Substitutions in an antibody Fv modelled against a nucleoid-associated protein

Target, nucleoid-associated protein: MTVQDYLLKFRKINSLESLEKLFDHLNYTLSDNQDIINMYRAADHRRAELVSGGRLFNVGEVPKSVWRYVV

Starting Fv, with the heavy chain (HC) and light chain (LC) each numbered sequentially: VH: EVQLVQSGAEVKKPGESLKISCKGSGYDFSSSFIGWVRQMPGKGLEWMGMIYVAEGATRYSPSFQGQVTISADKSITTAYLQWSSLKASDTAMYYCARIYPEGGSSRYDPWGQGTLVTVSS VL: DIVMTQTPLSSPVTLGQPASISCRSSQSLLSSNGNTYLSWLQQRPGQPPRLLIYKVSNRFSGVPDRFSGSGAGTDFTLKISRVEAEDVGVYYCMQDNILPLTFGGGTKVEIK

Predicted starting complex, target first:
Amino acid sequence: MTVQDYLLKFRKINSLESLEKLFDHLNYTLSDNQDIINMYRAADHRRAELVSGGRLFNVGEVPKSVWRYVV
Amino acid sequence: EVQLVQSGAEVKKPGESLKISCKGSGYDFSSSFIGWVRQMPGKGLEWMGMIYVAEGATRYSPSFQGQVTISADKSITTAYLQWSSLKASDTAMYYCARIYPEGGSSRYDPWGQGTLVTVSS
Amino acid sequence: DIVMTQTPLSSPVTLGQPASISCRSSQSLLSSNGNTYLSWLQQRPGQPPRLLIYKVSNRFSGVPDRFSGSGAGTDFTLKISRVEAEDVGVYYCMQDNILPLTFGGGTKVEIK
Repeated sequence: MTVQDYLLKFRKINSLESLEKLFDHLNYTLSDNQDIINMYRAADHRRAELVSGGRLFNVGEVPKSVWRYVV
Repeated sequence: EVQLVQSGAEVKKPGESLKISCKGSGYDFSSSFIGWVRQMPGKGLEWMGMIYVAEGATRYSPSFQGQVTISADKSITTAYLQWSSLKASDTAMYYCARIYPEGGSSRYDPWGQGTLVTVSS
Repeated sequence: DIVMTQTPLSSPVTLGQPASISCRSSQSLLSSNGNTYLSWLQQRPGQPPRLLIYKVSNRFSGVPDRFSGSGAGTDFTLKISRVEAEDVGVYYCMQDNILPLTFGGGTKVEIK
């Protein structure tokens, strides 16, 4: 699955708490290295969206100023 | 240029703790992965695990799960490999490498210069 | 875990002659996305490993064109068309398809 595919899965979630539960589950179950890498990047993108009041960004287009709020 | 600089060689006794470092420069450290690789004297390469620096998420090789801790501090662009209690069998060269994900591929480049850890009574 | 088997263990070669290194994986390295995740590393004496080739045949930046990779599925080859003195070292294949990442046992290239 691509970064975009995982991002669409994470976009069904609207809280950081629920996002981290799905992330932890995927981190335990995935063994395909590229899926893991893409999943990590998508989860981080969705964290950026959620800390921006749910604003959606295209992959690769999260402003650098937003990343300061992703812990 | 993109560089990974590791902490210096260590001589330790069994049972001591140790934390070695890998400092990145010349790239956006927080958007990258750092992998750790062991090379025992006269032996080949063994993948120990990796960390996604932005979040601190880790994956370990089963052989190293519970044996070491991989961590990072993105504010000082540094990744760490840590033992709570060293064994003589931990004597080895330890490398860090950047894992660069691009276009559905990961590339292990660059590599740090290595940290020699010697554990002896 | 995917077992990576390299042959030969040692490859003594005359300067200017070709060298060929084989790597076999215990299962296919073809991902569902159509890419094959097999890399080749070089470790010169006293140095860290360095990336030579990724995704079977893609030469990394700064790697001389005398190095080439080929293969598919479970069988892969690294070739050096004309061995130079600076090519002495140990060569490793590595798979980064399925965790844990695994390496071949290494092939020592040396001048005879």

Every structure and binding outcome described here is a computational prediction, and none is a measurement.

1. LC N97P, in CDR-L3, sharply decreases predicted affinity relative to the starting Fv, which remains the template. LC Asn97 forms a main-chain hydrogen bond with the backbone of target Asn33. The mutant cannot be placed reliably on the target, so its contacts are unknown. Proline restricts backbone angles and lacks an amide hydrogen, and it may prevent the loop from adopting the shape this pairing needs.

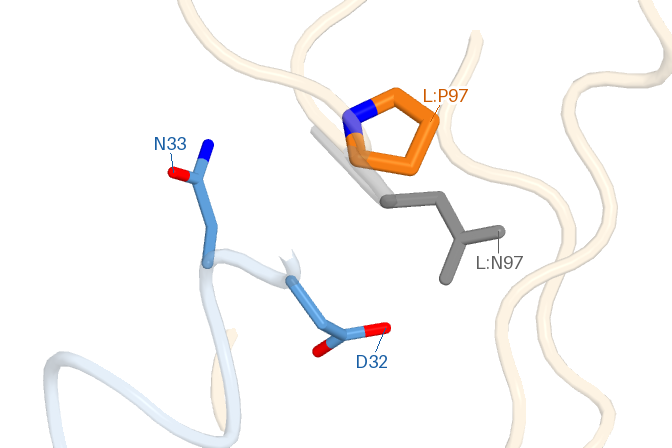
LC N97P beside target Asp32 and Asn33, with the old side chain in gray, the new one in orange and target residues in blue. Only one of the repeated predictions is pictured each time, with dashes for its possible hydrogen bonds; the description keeps to bonds found in a majority of the models.

2. HC E55S, in CDR-H2, is strongly favored by the calculation, and this mutant becomes the template. HC Glu55 lies against target Phe23 and Arg47 and forms a salt bridge with the latter, but it also sits near the like charge of target Glu20. Serine only grazes target Asp44 and Arg47. HC Tyr52 gains packing against target Arg41 and the HC Thr58 backbone gains a hydrogen bond to target Tyr40, while HC Tyr52 loses its bond to target Asp44 and HC Pro101 leaves target Ile37. Relief of charge repulsion and a resettling of the loop plausibly outweigh the lost salt bridge.

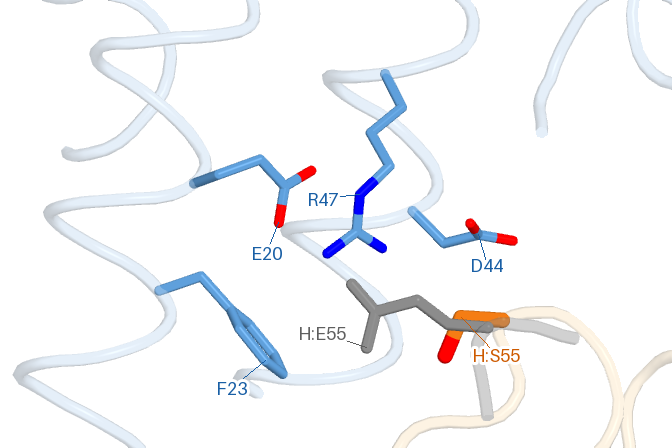
HC E55S with target Glu20, Phe23, Asp44 and Arg47.

3. With LC I98N, in CDR-L3, the Fv is less likely to bind, by the model, and the template is kept. Isoleucine rests against target Ser31 and Asp32, whereas asparagine makes only glancing contact with these and target Asn33. CDR-H3 also shifts: HC Tyr100 engages target Asn33, Ile37 and Arg41, and HC Pro101 loses its packing against that arginine. The new contacts apparently do not make up for the lost packing.

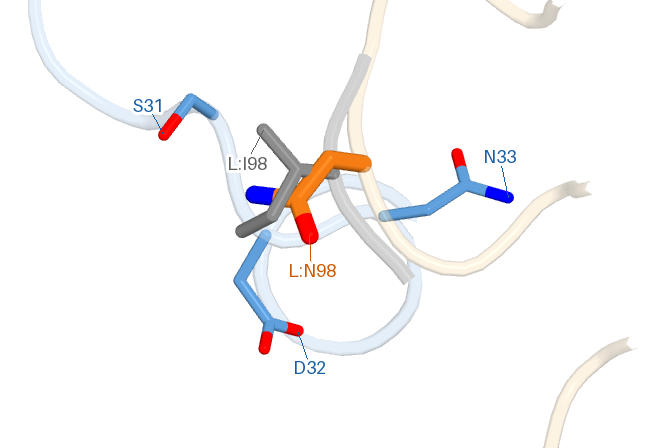
LC I98N with target Ser31, Asp32 and Asn33.

4. LC L99G, in CDR-L3, causes a large decrease in predicted affinity and is not retained. Leucine pairs with the backbone of target Ser31 and fits its side chain against target Asn33 and Ile36. Glycine keeps the pairing and adds a main-chain bond to target Asn33, and HC Arg59 gains a bond to target Asn27. The side-chain packing is gone, however, which suggests that nonpolar contact matters more here than extra hydrogen bonds. Glycine may also loosen the loop.

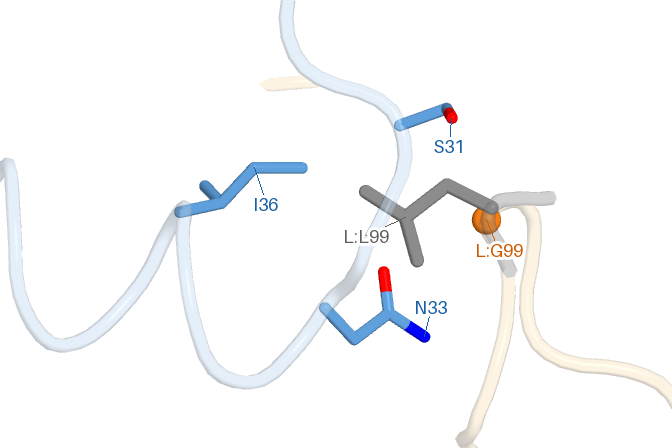
LC L99G with target Ser31, Asn33 and Ile36.

5. HC A54R, in CDR-H2, leaves predicted affinity about the same, and the template stands. Alanine scarcely reaches target Asp44, while arginine forms a salt bridge with it and lies against target Trp67. HC Lys74 gains a hydrogen bond to the backbone of target Val70, and HC Pro101 loses its packing against target Arg41. The cost of desolvating and ordering a long charged side chain may cancel the gains.

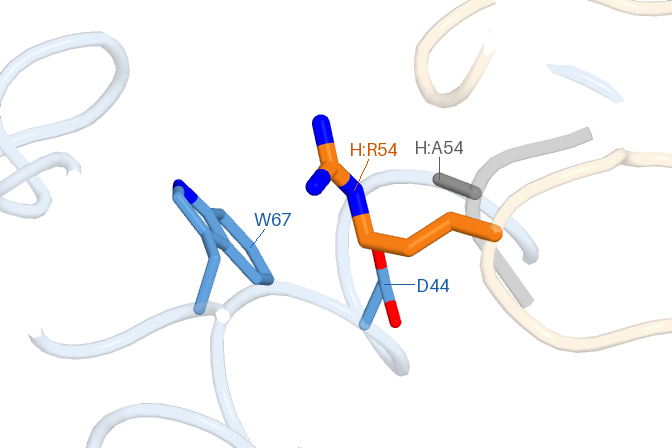
HC A54R with target Asp44 and Trp67.

6. HC P101L, in CDR-H3, is neither favored nor disfavored, so proline stays. In the template, proline contacts target Arg41; leucine contacts target Ile37 instead, one helical turn away. The two packing arrangements appear to be of similar value.

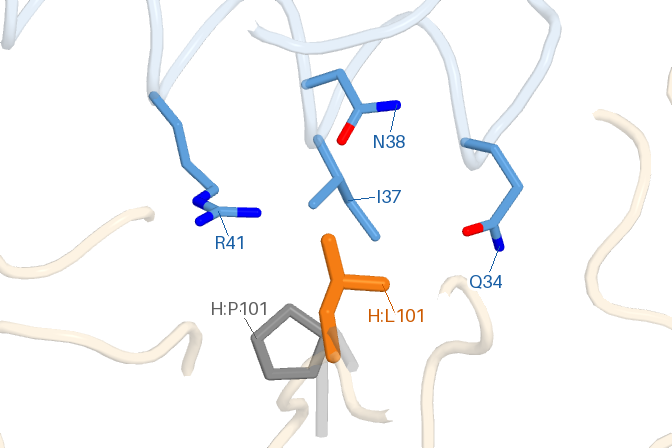
HC P101L with target Gln34, Ile37, Asn38 and Arg41.

7. LC S31H, in CDR-L1, increases predicted affinity and joins HC E55S in the template. Serine only brushes target Asp32. Histidine hydrogen-bonds to that aspartate and packs against both it and target Gln34, so the larger polar ring probably helps by spanning a gap that serine leaves open. Elsewhere, HC Lys74 bonds to the backbone of target Val70, and HC Pro101 regains contact with target Ile37.

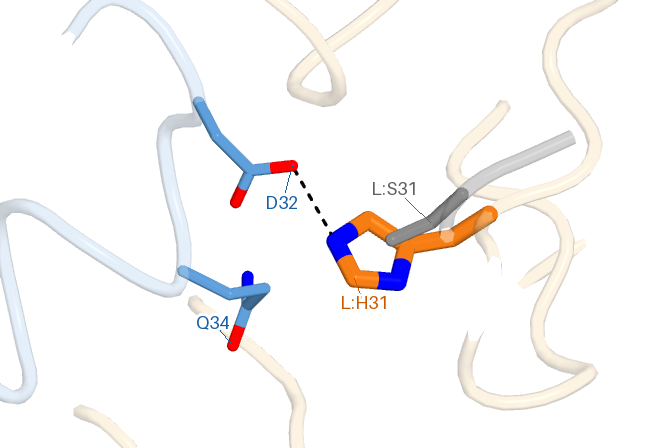
LC S31H with target Asp32 and Gln34.

8. The HC P101D mutant is about as likely to bind as the template, by the model, and is not carried forward. Proline's packing against target Ile37 and Arg41 gives way to a salt bridge and a main-chain bond with that arginine, plus a hydrogen bond to target Gln34. LC Tyr37 also bonds to target Gln34, and HC Arg59 meets target Ile36. The polar gains may only just repay the lost packing and the desolvation of a carboxylate.

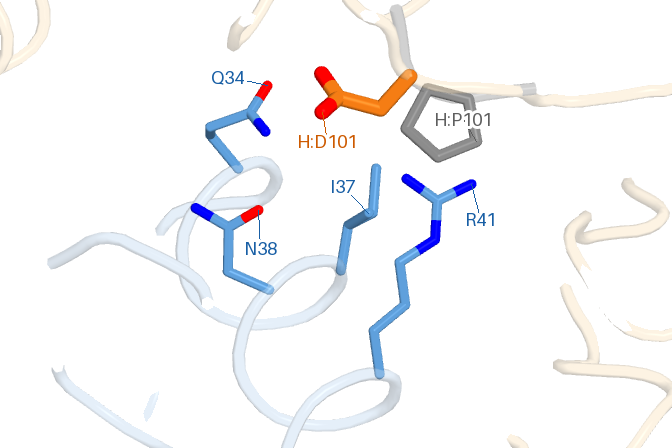
HC P101D with target Gln34, Ile37, Asn38 and Arg41.

9. LC I98L has no appreciable effect on predicted affinity, and isoleucine is retained. Leucine still packs against target Asp32 but no longer against target Ser31, and the bond from HC Lys74 to target Val70 disappears. Taken with the asparagine mutant, this suggests that the position needs aliphatic bulk but tolerates a change in branching.

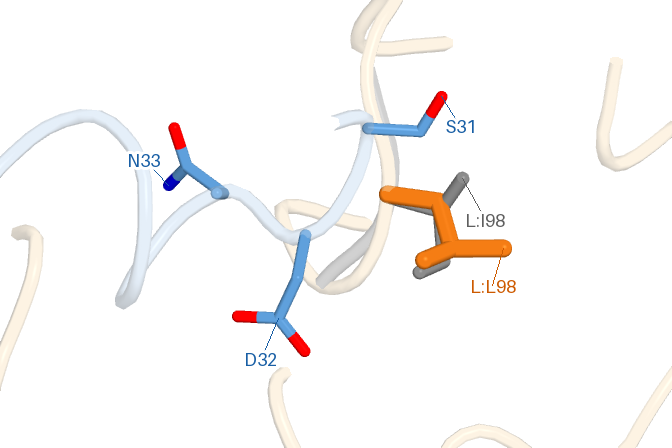
LC I98L with target Ser31, Asp32 and Asn33.

10. HC F33H, in CDR-H1, is strongly disfavored by the calculation and is dropped. Phenylalanine covers target Ile37 and Tyr40, whereas histidine holds only the tyrosine. HC Tyr52 trades its packing against target Arg41 for a hydrogen bond to target Asp44, and the bonds from HC Thr58 to target Tyr40 and from HC Lys74 to target Val70 are lost. A smaller, more polar ring seems to suit this hydrophobic helix face poorly and to unsettle CDR-H2.

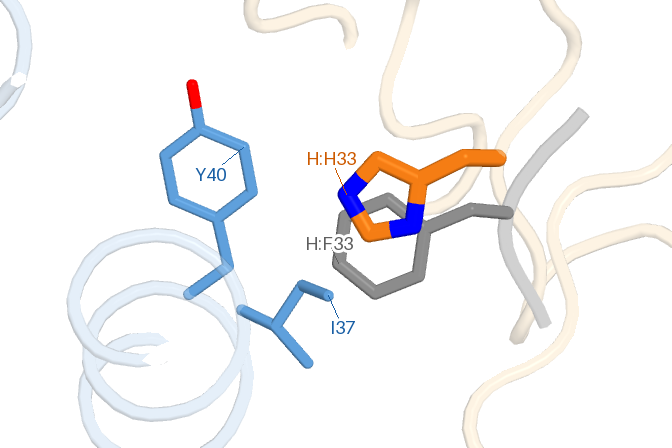
HC F33H with target Ile37 and Tyr40.

11. With HC M50H, in CDR-H2, predicted affinity decreases steeply, so methionine stays. Methionine lightly touches target Asn33 and Ile36, and histidine keeps only the first of these contacts. That small difference does not by itself explain the outcome. HC Tyr52, Thr58 and Lys74 change contacts just as in mutant 10, so a rigid polar ring in place of a flexible nonpolar chain may disturb how the HC sits on the target.

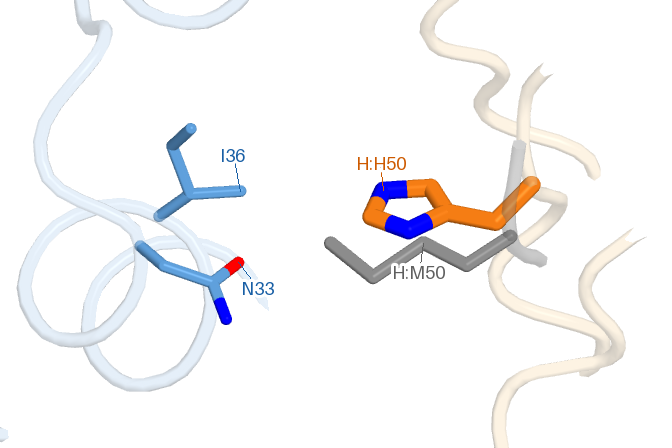
HC M50H with target Asn33 and Ile36.

12. HC Y52N, in CDR-H2, leaves predicted affinity essentially unchanged and is not adopted. Tyrosine lies across target Tyr40, Arg41 and Asp44. Asparagine keeps the contact with target Tyr40 and hydrogen-bonds to target Asp44, while HC Arg59 gains packing against target Ile36. The aromatic ring thus appears dispensable, and its lost contact with target Arg41 is unlikely to account alone for mutants 10 and 11.

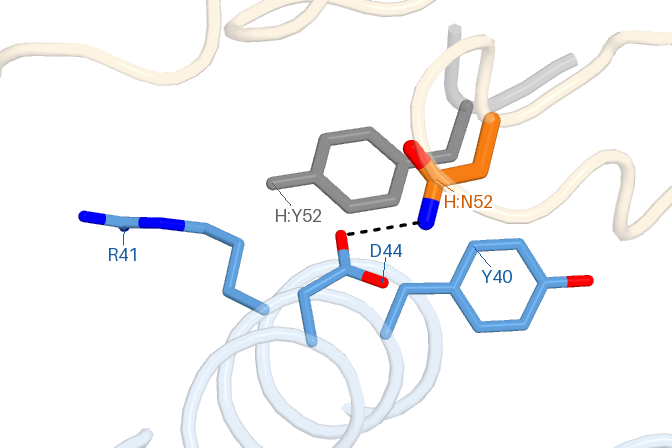
HC Y52N with target Tyr40, Arg41 and Asp44.

13. LC L99Y makes the Fv much less likely to bind, by the model, and the template is kept. The backbone pairing with target Ser31 survives, but tyrosine lies against that serine rather than target Asn33 and Ile36, and LC Ile98 loses its own contact with the serine. New contacts from HC Arg59 to target Ile36 and from HC Ser106 to target Gln34 do not compensate. Glycine and tyrosine forfeit the same packing, which points to a site sized for leucine.

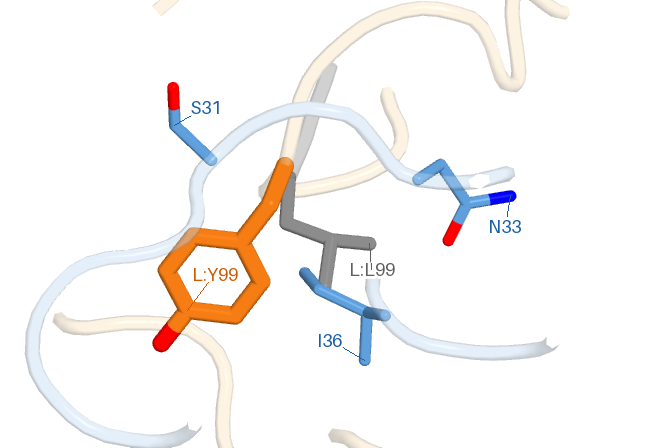
LC L99Y with target Ser31, Asn33 and Ile36.

14. LC D96L, in CDR-L3, is favored by the calculation and enters the template. Both residues hydrogen-bond to target Asn33 through the main chain, so the direct contact does not explain the gain. HC Phe33 now packs against target Arg41, and HC Met50 and Arg59 against target Ile36, although HC Lys74 loses target Val70 and HC Pro101 loses target Ile37. Replacing a charge with a nonpolar side chain may let the neighboring loops settle more closely on the helix.

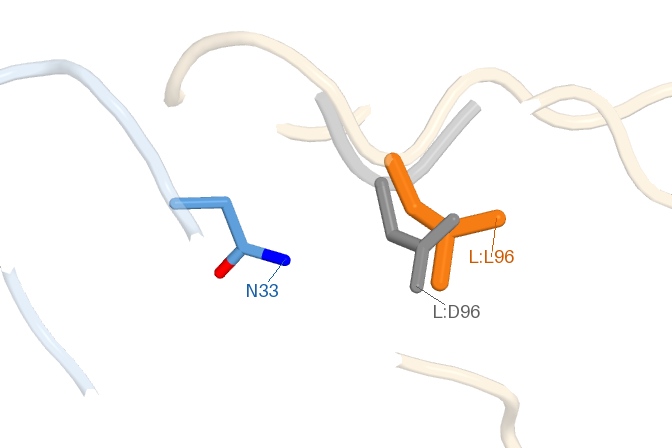
LC D96L with target Asn33.

15. For LC N97S, predicted affinity holds about level, and asparagine is kept. Serine preserves the backbone pairing with target Asn33, although target Gln34 loses a hydrogen bond from HC Ser106 and packing from LC His31. Set beside the proline mutant, this suggests that the position contributes mainly through its backbone.

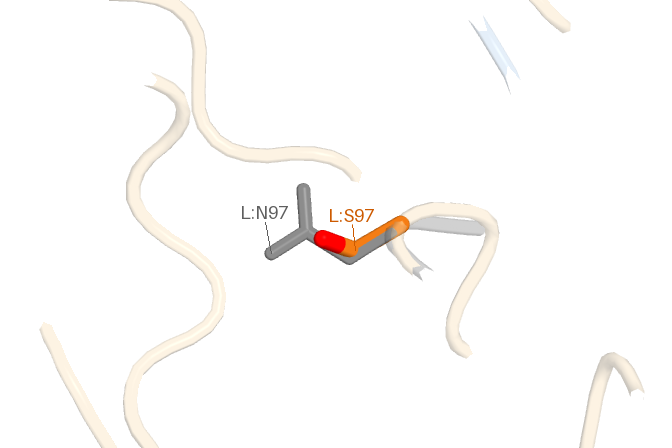
LC N97S, with no target residue near enough to be drawn.

16. HC R59H, in CDR-H2, is neutral in the calculation and leaves the template as it is. Arginine hydrogen-bonds to the backbones of target Asn27 and Leu30 and rests against target Asn27 and Ile36. Histidine replaces these contacts with a hydrogen bond to target Asn27, and LC Leu99 gains packing against target Ser31. The arginine's network seems to matter less than its extent would suggest.

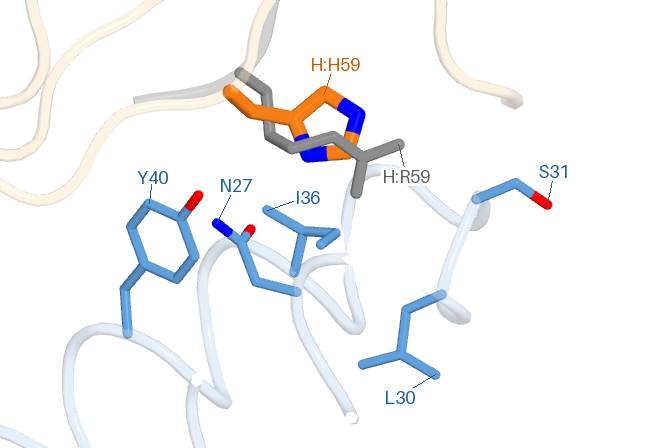
HC R59H with target Asn27, Leu30, Ser31, Ile36 and Tyr40.

17. HC E102Y, in CDR-H3, produces no clear change in predicted affinity and is not retained. Glutamate makes only marginal contact with target Arg41, whereas tyrosine packs against it. As at HC position 101, altering contacts with this arginine appears to count for little.

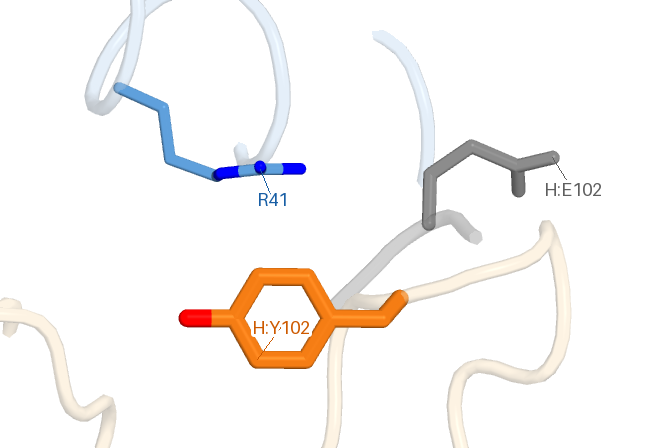
HC E102Y with target Arg41, the old binder being superposed on the new pose.

The best design overall combines HC E55S, LC S31H and LC D96L. Its predicted affinity is far higher than that of the starting Fv, and its interface is modelled with confidence.

Final Fv: VH: EVQLVQSGAEVKKPGESLKISCKGSGYDFSSSFIGWVRQMPGKGLEWMGMIYVASGATRYSPSFQGQVTISADKSITTAYLQWSSLKASDTAMYYCARIYPEGGSSRYDPWGQGTLVTVSS VL: DIVMTQTPLSSPVTLGQPASISCRSSQSLLHSNGNTYLSWLQQRPGQPPRLLIYKVSNRFSGVPDRFSGSGAGTDFTLKISRVEAEDVGVYYCMQLNILPLTFGGGTKVEIK

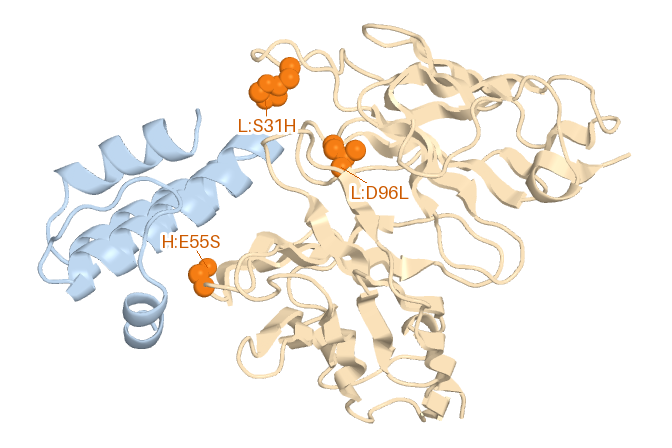
The whole final complex, with the target in pale blue, the Fv in pale orange and side chains that differ from the start as orange spheres.

The predictions favor a binder that holds two adjoining parts of this target. At target Ser31 to Gln34, where a loop runs into a helix, LC positions 96, 97 and 99 supply main-chain hydrogen bonds. The preferred side chains are leucine at LC 96 and 99, asparagine or serine at LC 97, isoleucine or leucine at LC 98, and histidine at LC 31 to reach target Asp32. On the helix face bearing target Ile36, Ile37 and Tyr40, the calculation favors the nonpolar HC Phe33 and Met50, with a small neutral residue at HC 55 farther along the site. HC positions 52, 54, 59, 101 and 102 tolerate the substitutions tried, and added salt bridges at HC 54 or 101 bring no predicted gain.

By the model, the choices to avoid are proline at LC 97, asparagine at LC 98, a much smaller or larger residue at LC 99, histidine at HC 33 or 50, and the acidic residues aspartate at LC 96 and glutamate at HC 55, the latter lying close to target Glu20.